# Fitting an antibody to a GntR family regulator

The starting design is an antibody Fv, modelled against a GntR family transcriptional regulator from the Terrabacteria group. Nothing here is measured in a lab: every structure and every effect on binding comes from computer prediction.

Target sequence: MFLLNLQSKIPLQEQIKNQMIRFIEVGILKEEDRLPSIRQLAQDNGINPNTVMKAYSELEKQGFVYNVPKKGVYVAKINVQQSLESEILNFLRPFQKNGMKQEQLEAIIQKLYREEKNA

Starting design: VH: QVQLVESGPALVKPTQTLTLTCSFSGFSLSKSGGTFSWIRQPPGKALEWLALITYKDYKSYSSSLKTRLTISKDTSKSQVVLTMTNMDPVDTATYYCARVEFKSPSLSMGFQLWGRGTLVTVSS VL: QPVLTQPPSASGTPGQRVTISCSGSSSNPGSYVFSWYQQVPGTAPKLLIYGNNKRPSGVPDRFSGSKSATSASLAISGLQSEDEADYYCAATEDAIDLNQVFGGGTKLTVL

This is the structural model for those sequences.
């Protein structure tokens, strides 16, 4: 179920990684689900297995999956508190990258909670 | 043994809101909430996908019907609920609840388990 | 128009091999993953093929699926009278939003 665009400037390993993260976020891939093998995913999509391996390695480094020797790669259990923090950070990163300062963000958060109290 | 049963049948007047429930049993609720979909079929016509809801409560809707549809899930009652507003005689159909299976290793999707269907008739 | 186009009908005689086509019209030809359903009139659909070419447990191996670009084909070998049914292809057109689409269906008549 991958939407791989071979004409895109986005590297295929990044596309695979982002789509796996999306599948976890929306609930297609559940905690403890086994991912497709590197070989099977590469064959199904007509791509180099090393590209899939790099995507899986990056997913593991970021804590989305973990490797079980001889059994495969599995979706990591996500602590509810960690999951909420990660979602908020991912939502906020574009604003930080576009130059929003910490003080600006803190003021917006204070405004949010003040409006809840005063509404 | 896993089962899905739609509520109804139902008779609805034009402009009214339809509410259908899909009751599911035979699942271990401690292991999976599941992913569910609604599909309809007007008499003598093709299947039409309406909506789905994932185990993480992500919801997807048919583009042409999106403004009229709401899907929700109540795992405490083992139910999936579809609400469709502003019913019209063209909405007369058999409505199916289905469980969606994602099959590793290919991550492919299929409507593996279907309810028996329920007839919804919309007439004045 | 996220359309999966199927011929409205097909026919064959017992023992024959029949194919049913399903054509998509996406601008991204690599994006479709197809499934196939059999529906005997008056009953709920039954999954025959998922992941383009995989059979669930309990589906006979005389049913097979294939994909080429944005098109899919269901083949039924050794046609039997009980195969007389409606056949639907389905695809996930947008994996980001998980939108699904069914083909218009093909009525298979066993002569």
């Amino acid at each position: 179920m991958f939407l791989l665009n071979l004409q895109s400037k986005i590297p295929l390993q990044e596309q695979i990684k982002n789509q796996m993260i999306r599948f976890i976020e929306v609930g297609i891939l559940k905690e403890e689900d086994r991912l497709p093998s590197i070989r099977q995913l590469a064959q199904d999509n007509g791509i180099n297995p090393n590209t899939v391996m790099k995507a899986y390695s990056e997913l593991e480094k970021q804590g989305f999956v973990y490797n079980v020797p001889k059994k495969g790669v599995y979706v990591a259990k996500i602590n509810v508190q960690q999951s909420l923090e990660s979602e908020i950070l991912n939502f906020l990163r574009p604003f930080q990258k576009n130059g929003m300062k910490q003080e600006q963000l803190e003021a917006i958060i204070q405004k949010l909670y003040r409006e809840e109290k005063n509404a | 043994q896993v089962q899905l049963v739609e509520s109804g049948p139902a008779l609805v007047k034009p402009t009214q809101t339809l509410t259908l429930t899909c009751s599911f049993s035979g699942f271990s609720l401690s292991k999976s909430g599941g992913t569910f979909s609604w599909i309809r079929q007007p008499p003598g016509k093709a299947l039409e996908w309406l909506a789905l809801i994932t185990y993480k409560d992500y919801k997807s809707y048919s583009s042409s019907l999106k403004t009229r549809l709401t899907i929700s899930k109540d795992t405490s009652k083992s139910q999936v609920v579809l609400t469709m507003t502003n019913m019209d005689p063209v909405d007369t159909a058999t409505y199916y609840c289905a469980r969606v299976e994602f099959k590793s290793p290919s991550l492919s999707m299929g409507f593996q388990l279907w309810g028996r269907g329920t007839l919804v008739t919309v007439s004045s | 128009q996220p359309v999966l186009t199927q011929p409205p009908s097909a026919s064959g005689t017992p023992g024959q091999r029949v194919t049913i086509s399903c054509s998509g019209s996406s601008s991204n030809p690599g994006s479709y993953v197809f499934s196939w359903y059999q529906q005997v009139p008056g009953t709920a659909p039954k999954l025959l093929i998922y992941g383009n070419n995989k059979r669930p447990s309990g589906v006979p191996d005389r049913f097979s699926g294939s994909k080429s670009a944005t098109s899919a084909s269901l083949a039924i070998s050794g046609l039997q009278s009980e195969d007389e049914a409606d056949y639907y292809c389905a695809a996930t057109e947008d994996a980001i939003d998980l939108n699904q689409v069914f083909g218009g269906g093909t009525k298979l008549t066993v002569l």

Binder residues carry H: or L: for the heavy or light chain, and target residues have no prefix. Numbering is sequential along each chain, with no antibody numbering scheme.

At the start, CDR-H3 places H:L107 among the target's hydrophobic F2, M20, F23, L29 and P36, while H:F102 rests on M1 and I28. CDR-H2 lies against V26, G27 and K30, and the light chain reaches M1, L3, R22 and I28. Each design is compared with the reference, the best so far, which is initially this one.

## Around M1 and the heavy-chain loops

In CDR-L3, L:T92 only grazes M1. What verdict would you give T to Q at position L:92? Neutral: predicted binding is flat, and the reference stays. Glutamine also just brushes M1, so its extra length seems to find nothing useful.

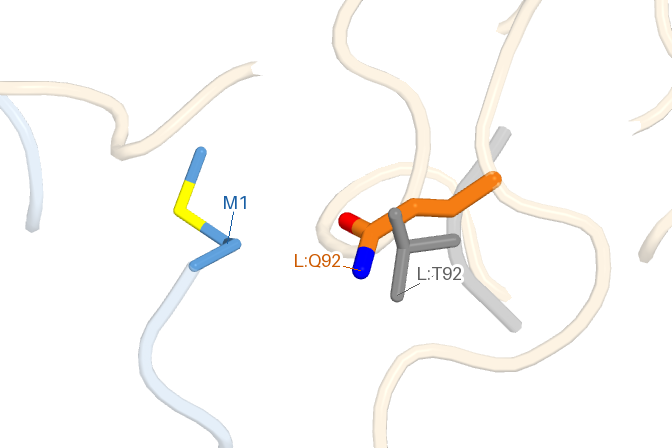
T to Q at L:92 beside M1, with the old side chain gray, the new one orange and target residues blue. Here and below, any dashes link polar atoms that lie close in one sampled model; some don't hold up in repeat predictions, and the text doesn't count them.

H:K56 hydrogen-bonds to the I24 backbone and lies against V26 and G27, while H:S106 skims M1 and P36. Assume K to S at position H:56 and S to Y at position H:106 are introduced together. Is binding predicted to drop? No, it stays level, and neither is kept. The serine bonds to the backbone of E25, V26 and G27, and the tyrosine packs on M1. H:L107 gains L3 but loses M20, L29 and P36, so gains and losses may cancel.

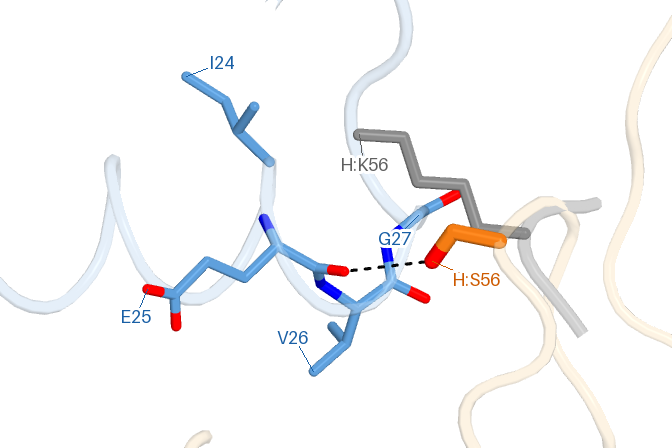
K to S at H:56, with the target's I24 through G27.

In CDR-H3, H:M109 has only a glancing contact with M1. Would you keep or cut M to W at position H:109, or be indifferent? Keep: predicted binding improves, and this becomes the reference. Tryptophan packs on M1 and I28, H:F102 gains L29 and H:P105 gains L35, though H:T54 stops packing on V26. The broad ring plausibly covers more hydrophobic surface in this arrangement.

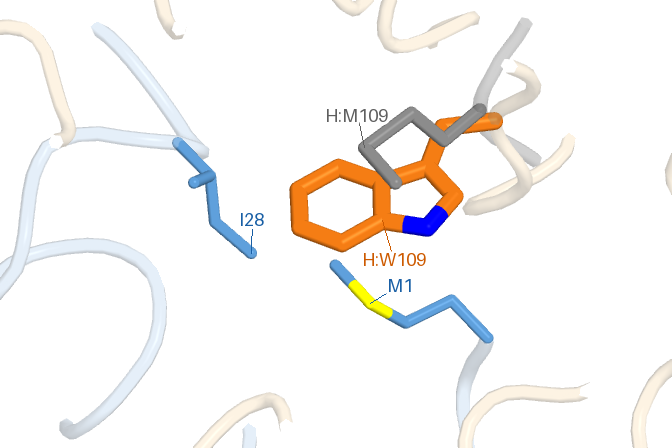
M to W at H:109, with the target's M1 and I28.

H:P105 now rests against L35 and P36 in a target loop. How would you judge P to E at position H:105? Favourably: binding is expected to rise, and the substitution is carried forward. Glutamate lies along R34 and forms a salt bridge with it. Pairing with that positive charge is probably worth more than the proline's packing.

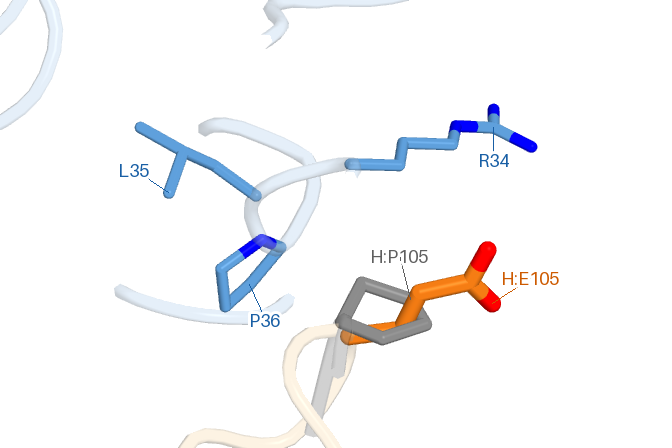
P to E at H:105, with the target's R34, L35 and P36.

H:S106 sits at the fringe of P36, and L:S27 at the fringe of Q7. With S to D at position H:106 and S to N at position L:27, does predicted binding fall? No, it holds steady, and the reference is unchanged. The new side chains remain just as peripheral, apparently without a partner for their polar groups.

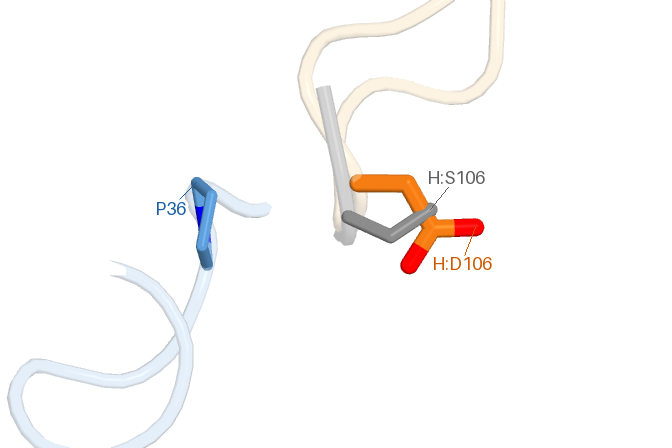
S to D at H:106, near the target's P36.

## The V26 backbone and the N-terminal segment

H:T54 hydrogen-bonds to the V26 backbone, and L:G30 in CDR-L1 lightly touches L3 and L4. What is your call on T to N at position H:54 together with G to L at position L:30? Keep them: modelled binding improves, giving a new reference.

Asparagine preserves the V26 bond, and leucine packs on L3 and N5. H:Y55 gains a bond to the G27 backbone, L:P29 meets Q7, and L:S31 pairs backbone to backbone with L4. H:K56 lets go of I24 and G27, and L:V33 of M1. A closer fit of CDR-L1 along the target's strand could explain the gain, but neither substitution can be credited alone.

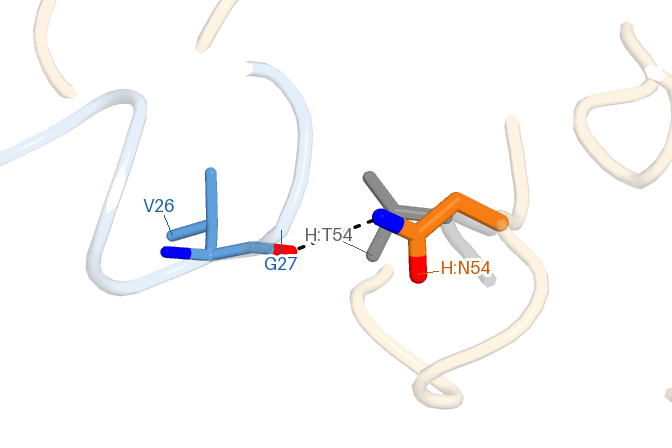
T to N at H:54, with the target's V26 and G27.

H:W109 lies against M1 and I28, and L:T92 now packs on M1 too. What verdict suits W to M at position H:109 plus T to F at position L:92? Neutral: the prediction hardly moves, so the pair is set aside. Phenylalanine keeps the M1 contact, but methionine finds no steady partner. H:L107 loses L29 and its backbone bond to F2, and L:P29 leaves Q7. The contacts do not explain why these losses cost so little.

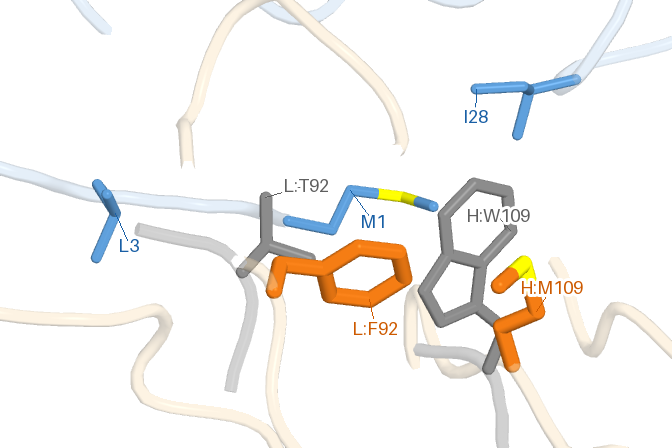
T to F at L:92 and W to M at H:109, with the target's M1, L3 and I28.

Suppose W to M at position H:109 is made alone, replacing the ring that covers M1 and I28. Is binding predicted to drop? No, it rises, and this design becomes the reference. Methionine packs on M1 and L:T92 gains L3, while L:S31 stops packing on L4 and L:L98 leaves I28.

The comparison suggests that phenylalanine at L:92 cancels this benefit. Tryptophan's earlier advantage also seems to depend on its surroundings, which have since changed, though the contacts give no clear reason for the reversal.

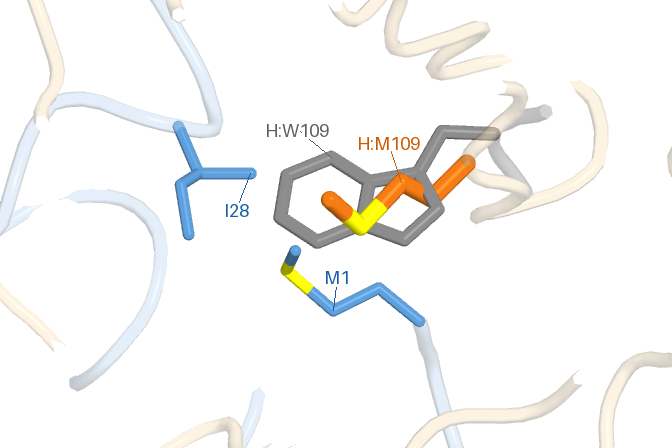
W to M at H:109, with the target's M1 and I28.

## Along the target's strand

L:L30 packs on L3 and N5, while L:E93 only brushes L3. Keep, cut or indifferent: L to F at position L:30 with E to T at position L:93? Cut: predicted binding worsens. Phenylalanine has no stable target contact, and threonine stays marginal. Although L:Y32 gains L3 and L:L98 regains I28, backbone bonds disappear from H:L107 to M1 and F2 and from L:S31 to L4. The rigid ring may fit poorly where leucine sat, but the other substitution could share the blame.

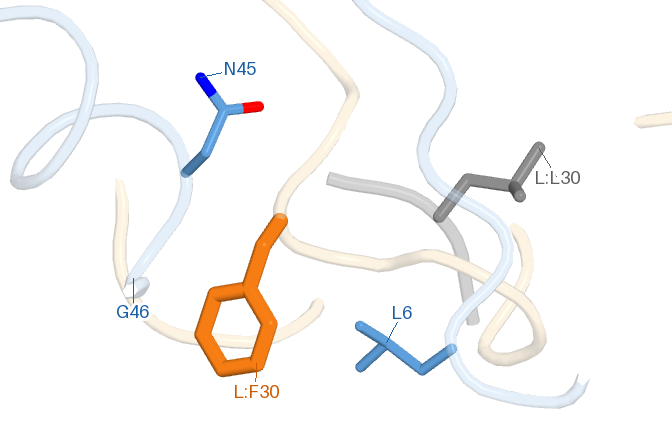
L to F at L:30, with the old binder laid onto the new pose and the target's L6, N45 and G46 drawn.

L:S31 pairs with the L4 backbone, packs on L6 and hydrogen-bonds to N45. How do you rate S to D at position L:31? Unfavourable: computed binding goes down, and serine stays. Aspartate keeps the backbone pairing and packs on L4 and L6, but the N45 bond is gone. So are the bonds from L:V33 to F2 and from L:K67 to the D44 backbone. The site likely prefers a small neutral hydroxyl, and a negative charge near D44 may add to the cost.

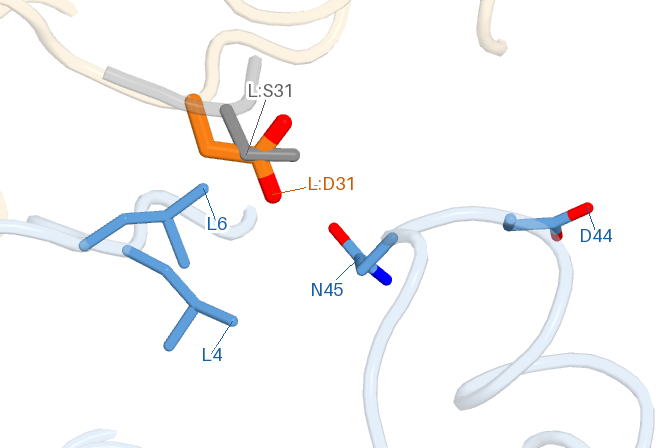
S to D at L:31, with the target's L4, L6, D44 and N45.

H:F102 covers M1, I28 and L29, and L:S31 still holds L4, L6 and N45. Assume F to M at position H:102 and S to Y at position L:31. Does predicted binding drop? Yes, sharply, and both are discarded. Methionine keeps M1 and I28 but misses L29. Tyrosine packs on L3 and makes none of serine's contacts, while H:L107 and L:V33 lose their backbone bonds to F2. A ring too bulky for the serine's place would fit this picture, although the two effects cannot be separated.

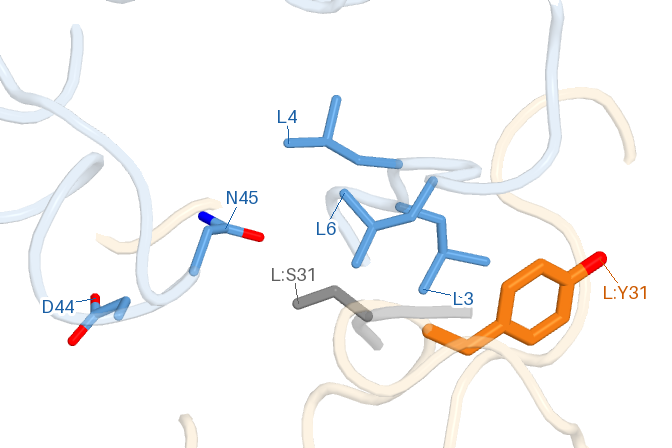
S to Y at L:31, with the target's L3, L4, L6, D44 and N45.

H:S108, next to H:L107, makes only faint contact with M1. What is your call on S to R at position H:108? Cut: predicted binding is far worse. Arginine touches M1 just as faintly, yet H:L107 loses its backbone bonds to M1 and F2, and H:Y55 its bond to G27. Some new packing elsewhere does not compensate. The long, charged side chain probably disturbs how the loop sits, so a residue with little contact is not necessarily free to change.

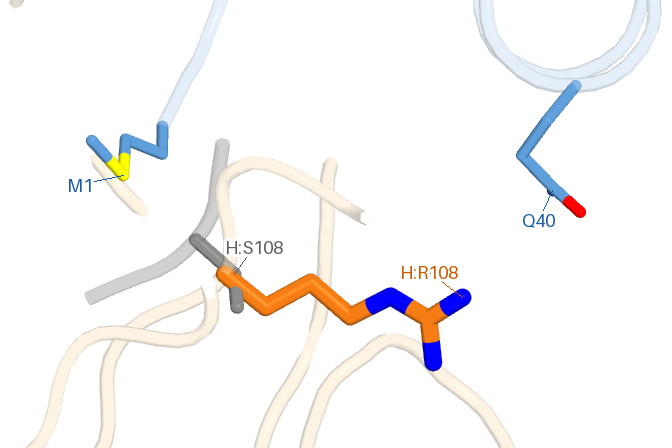
S to R at H:108, with the target's M1 and Q40.

## Contacts in CDR-H2 and CDR-L1

H:N54 hydrogen-bonds to the V26 backbone. What verdict would you give N to D at position H:54? Unfavourable: binding is expected to weaken, so asparagine stays. Aspartate merely grazes V26 and I28, and H:Y58 stops packing on V26. Threonine and asparagine can each donate a hydrogen bond to a backbone carbonyl, whereas charged aspartate cannot, which likely explains the loss.

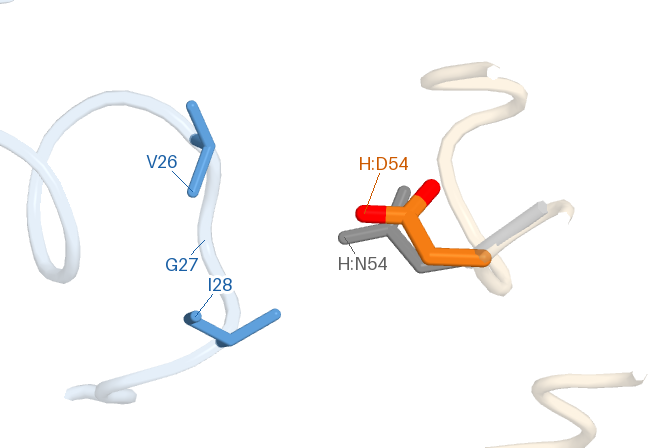
N to D at H:54, with the target's V26, G27 and I28.

L:P29 rests on Q7. If P to N at position L:29 is introduced, is binding predicted to fall? Yes, and the reference stands. Asparagine only skims L4, L6 and Q7. L:S31 loses L6 and N45, and H:L107 its backbone bond to F2. Proline's rigidity may hold CDR-L1 in the shape its neighbours need.

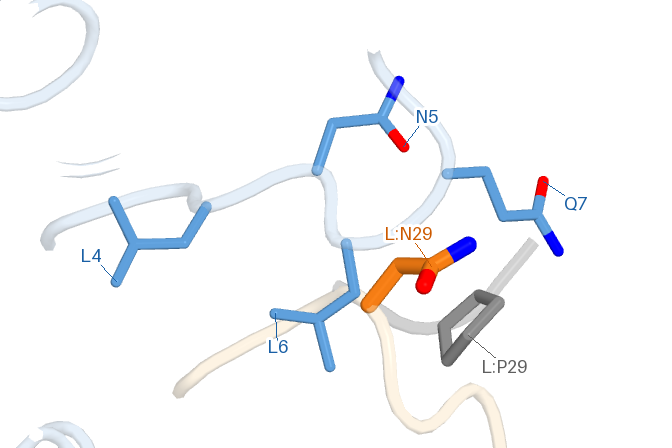
P to N at L:29, with the target's L4 through Q7.

L:V33 packs on F2 and pairs with its backbone. Would you keep V to T at position L:33, cut it, or be indifferent? Indifferent: predicted binding is about the same, and valine remains. Threonine preserves the pairing and trades the packing for a further bond to the F2 backbone, while L:K67 gains a bond to N45. The similarly shaped side chains seem to make an even exchange.

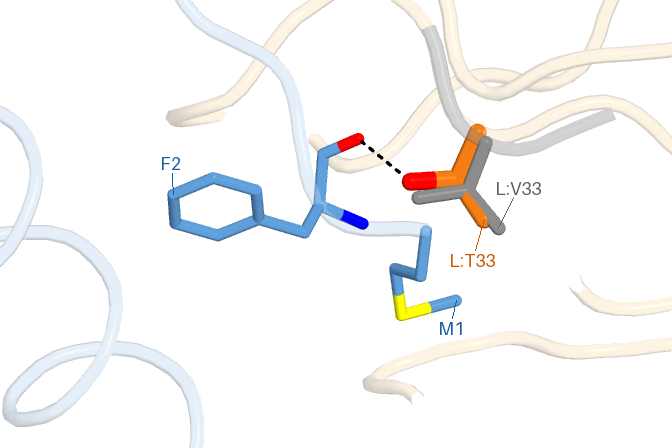
V to T at L:33, with the target's M1 and F2.

## The whole interface

The best design comes from restoring methionine at H:109. It differs from the start by T to N at position H:54, P to E at position H:105 and G to L at position L:30. Its predicted binding is far better than the start's, and its interface is modelled with confidence.

Best design: VH: QVQLVESGPALVKPTQTLTLTCSFSGFSLSKSGGTFSWIRQPPGKALEWLALINYKDYKSYSSSLKTRLTISKDTSKSQVVLTMTNMDPVDTATYYCARVEFKSESLSMGFQLWGRGTLVTVSS VL: QPVLTQPPSASGTPGQRVTISCSGSSSNPLSYVFSWYQQVPGTAPKLLIYGNNKRPSGVPDRFSGSKSATSASLAISGLQSEDEADYYCAATEDAIDLNQVFGGGTKLTVL

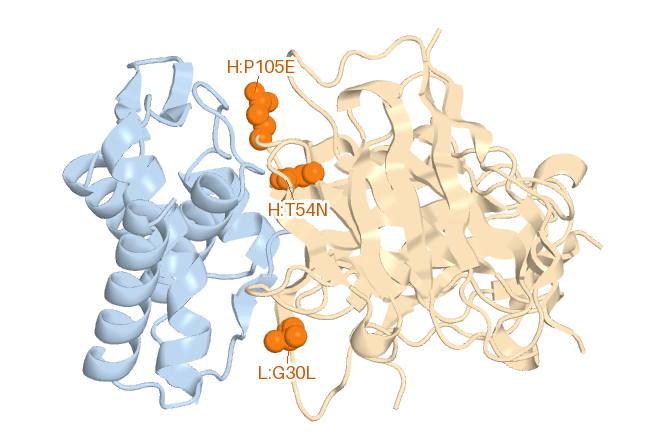
The final complex, with the target pale blue, the binder pale orange and side chains that differ from the start as orange spheres.

The predictions favour a binder that grips the target's N-terminal backbone, with H:L107 bonding to M1 and F2, L:V33 to F2 and L:S31 to L4. Most weaker designs lose part of this network. Around it they favour hydrophobic packing: H:L107 among F2, M20, F23 and P36, H:F102 on M1, I28 and L29, H:M109 on M1, and L:L30 on L3 and N5.

The preferred polar partners are glutamate at H:105 for R34, a neutral hydrogen-bond donor at H:54 for V26, and serine at L:31 for N45. Proline suits L:29, and either valine or threonine suits L:33. The predictions argue against aspartate at H:54 or L:31, asparagine at L:29 and arginine at H:108. Aromatic rings at L:30, L:31 and L:92 also look worth avoiding, with less certainty because each comes paired with another substitution.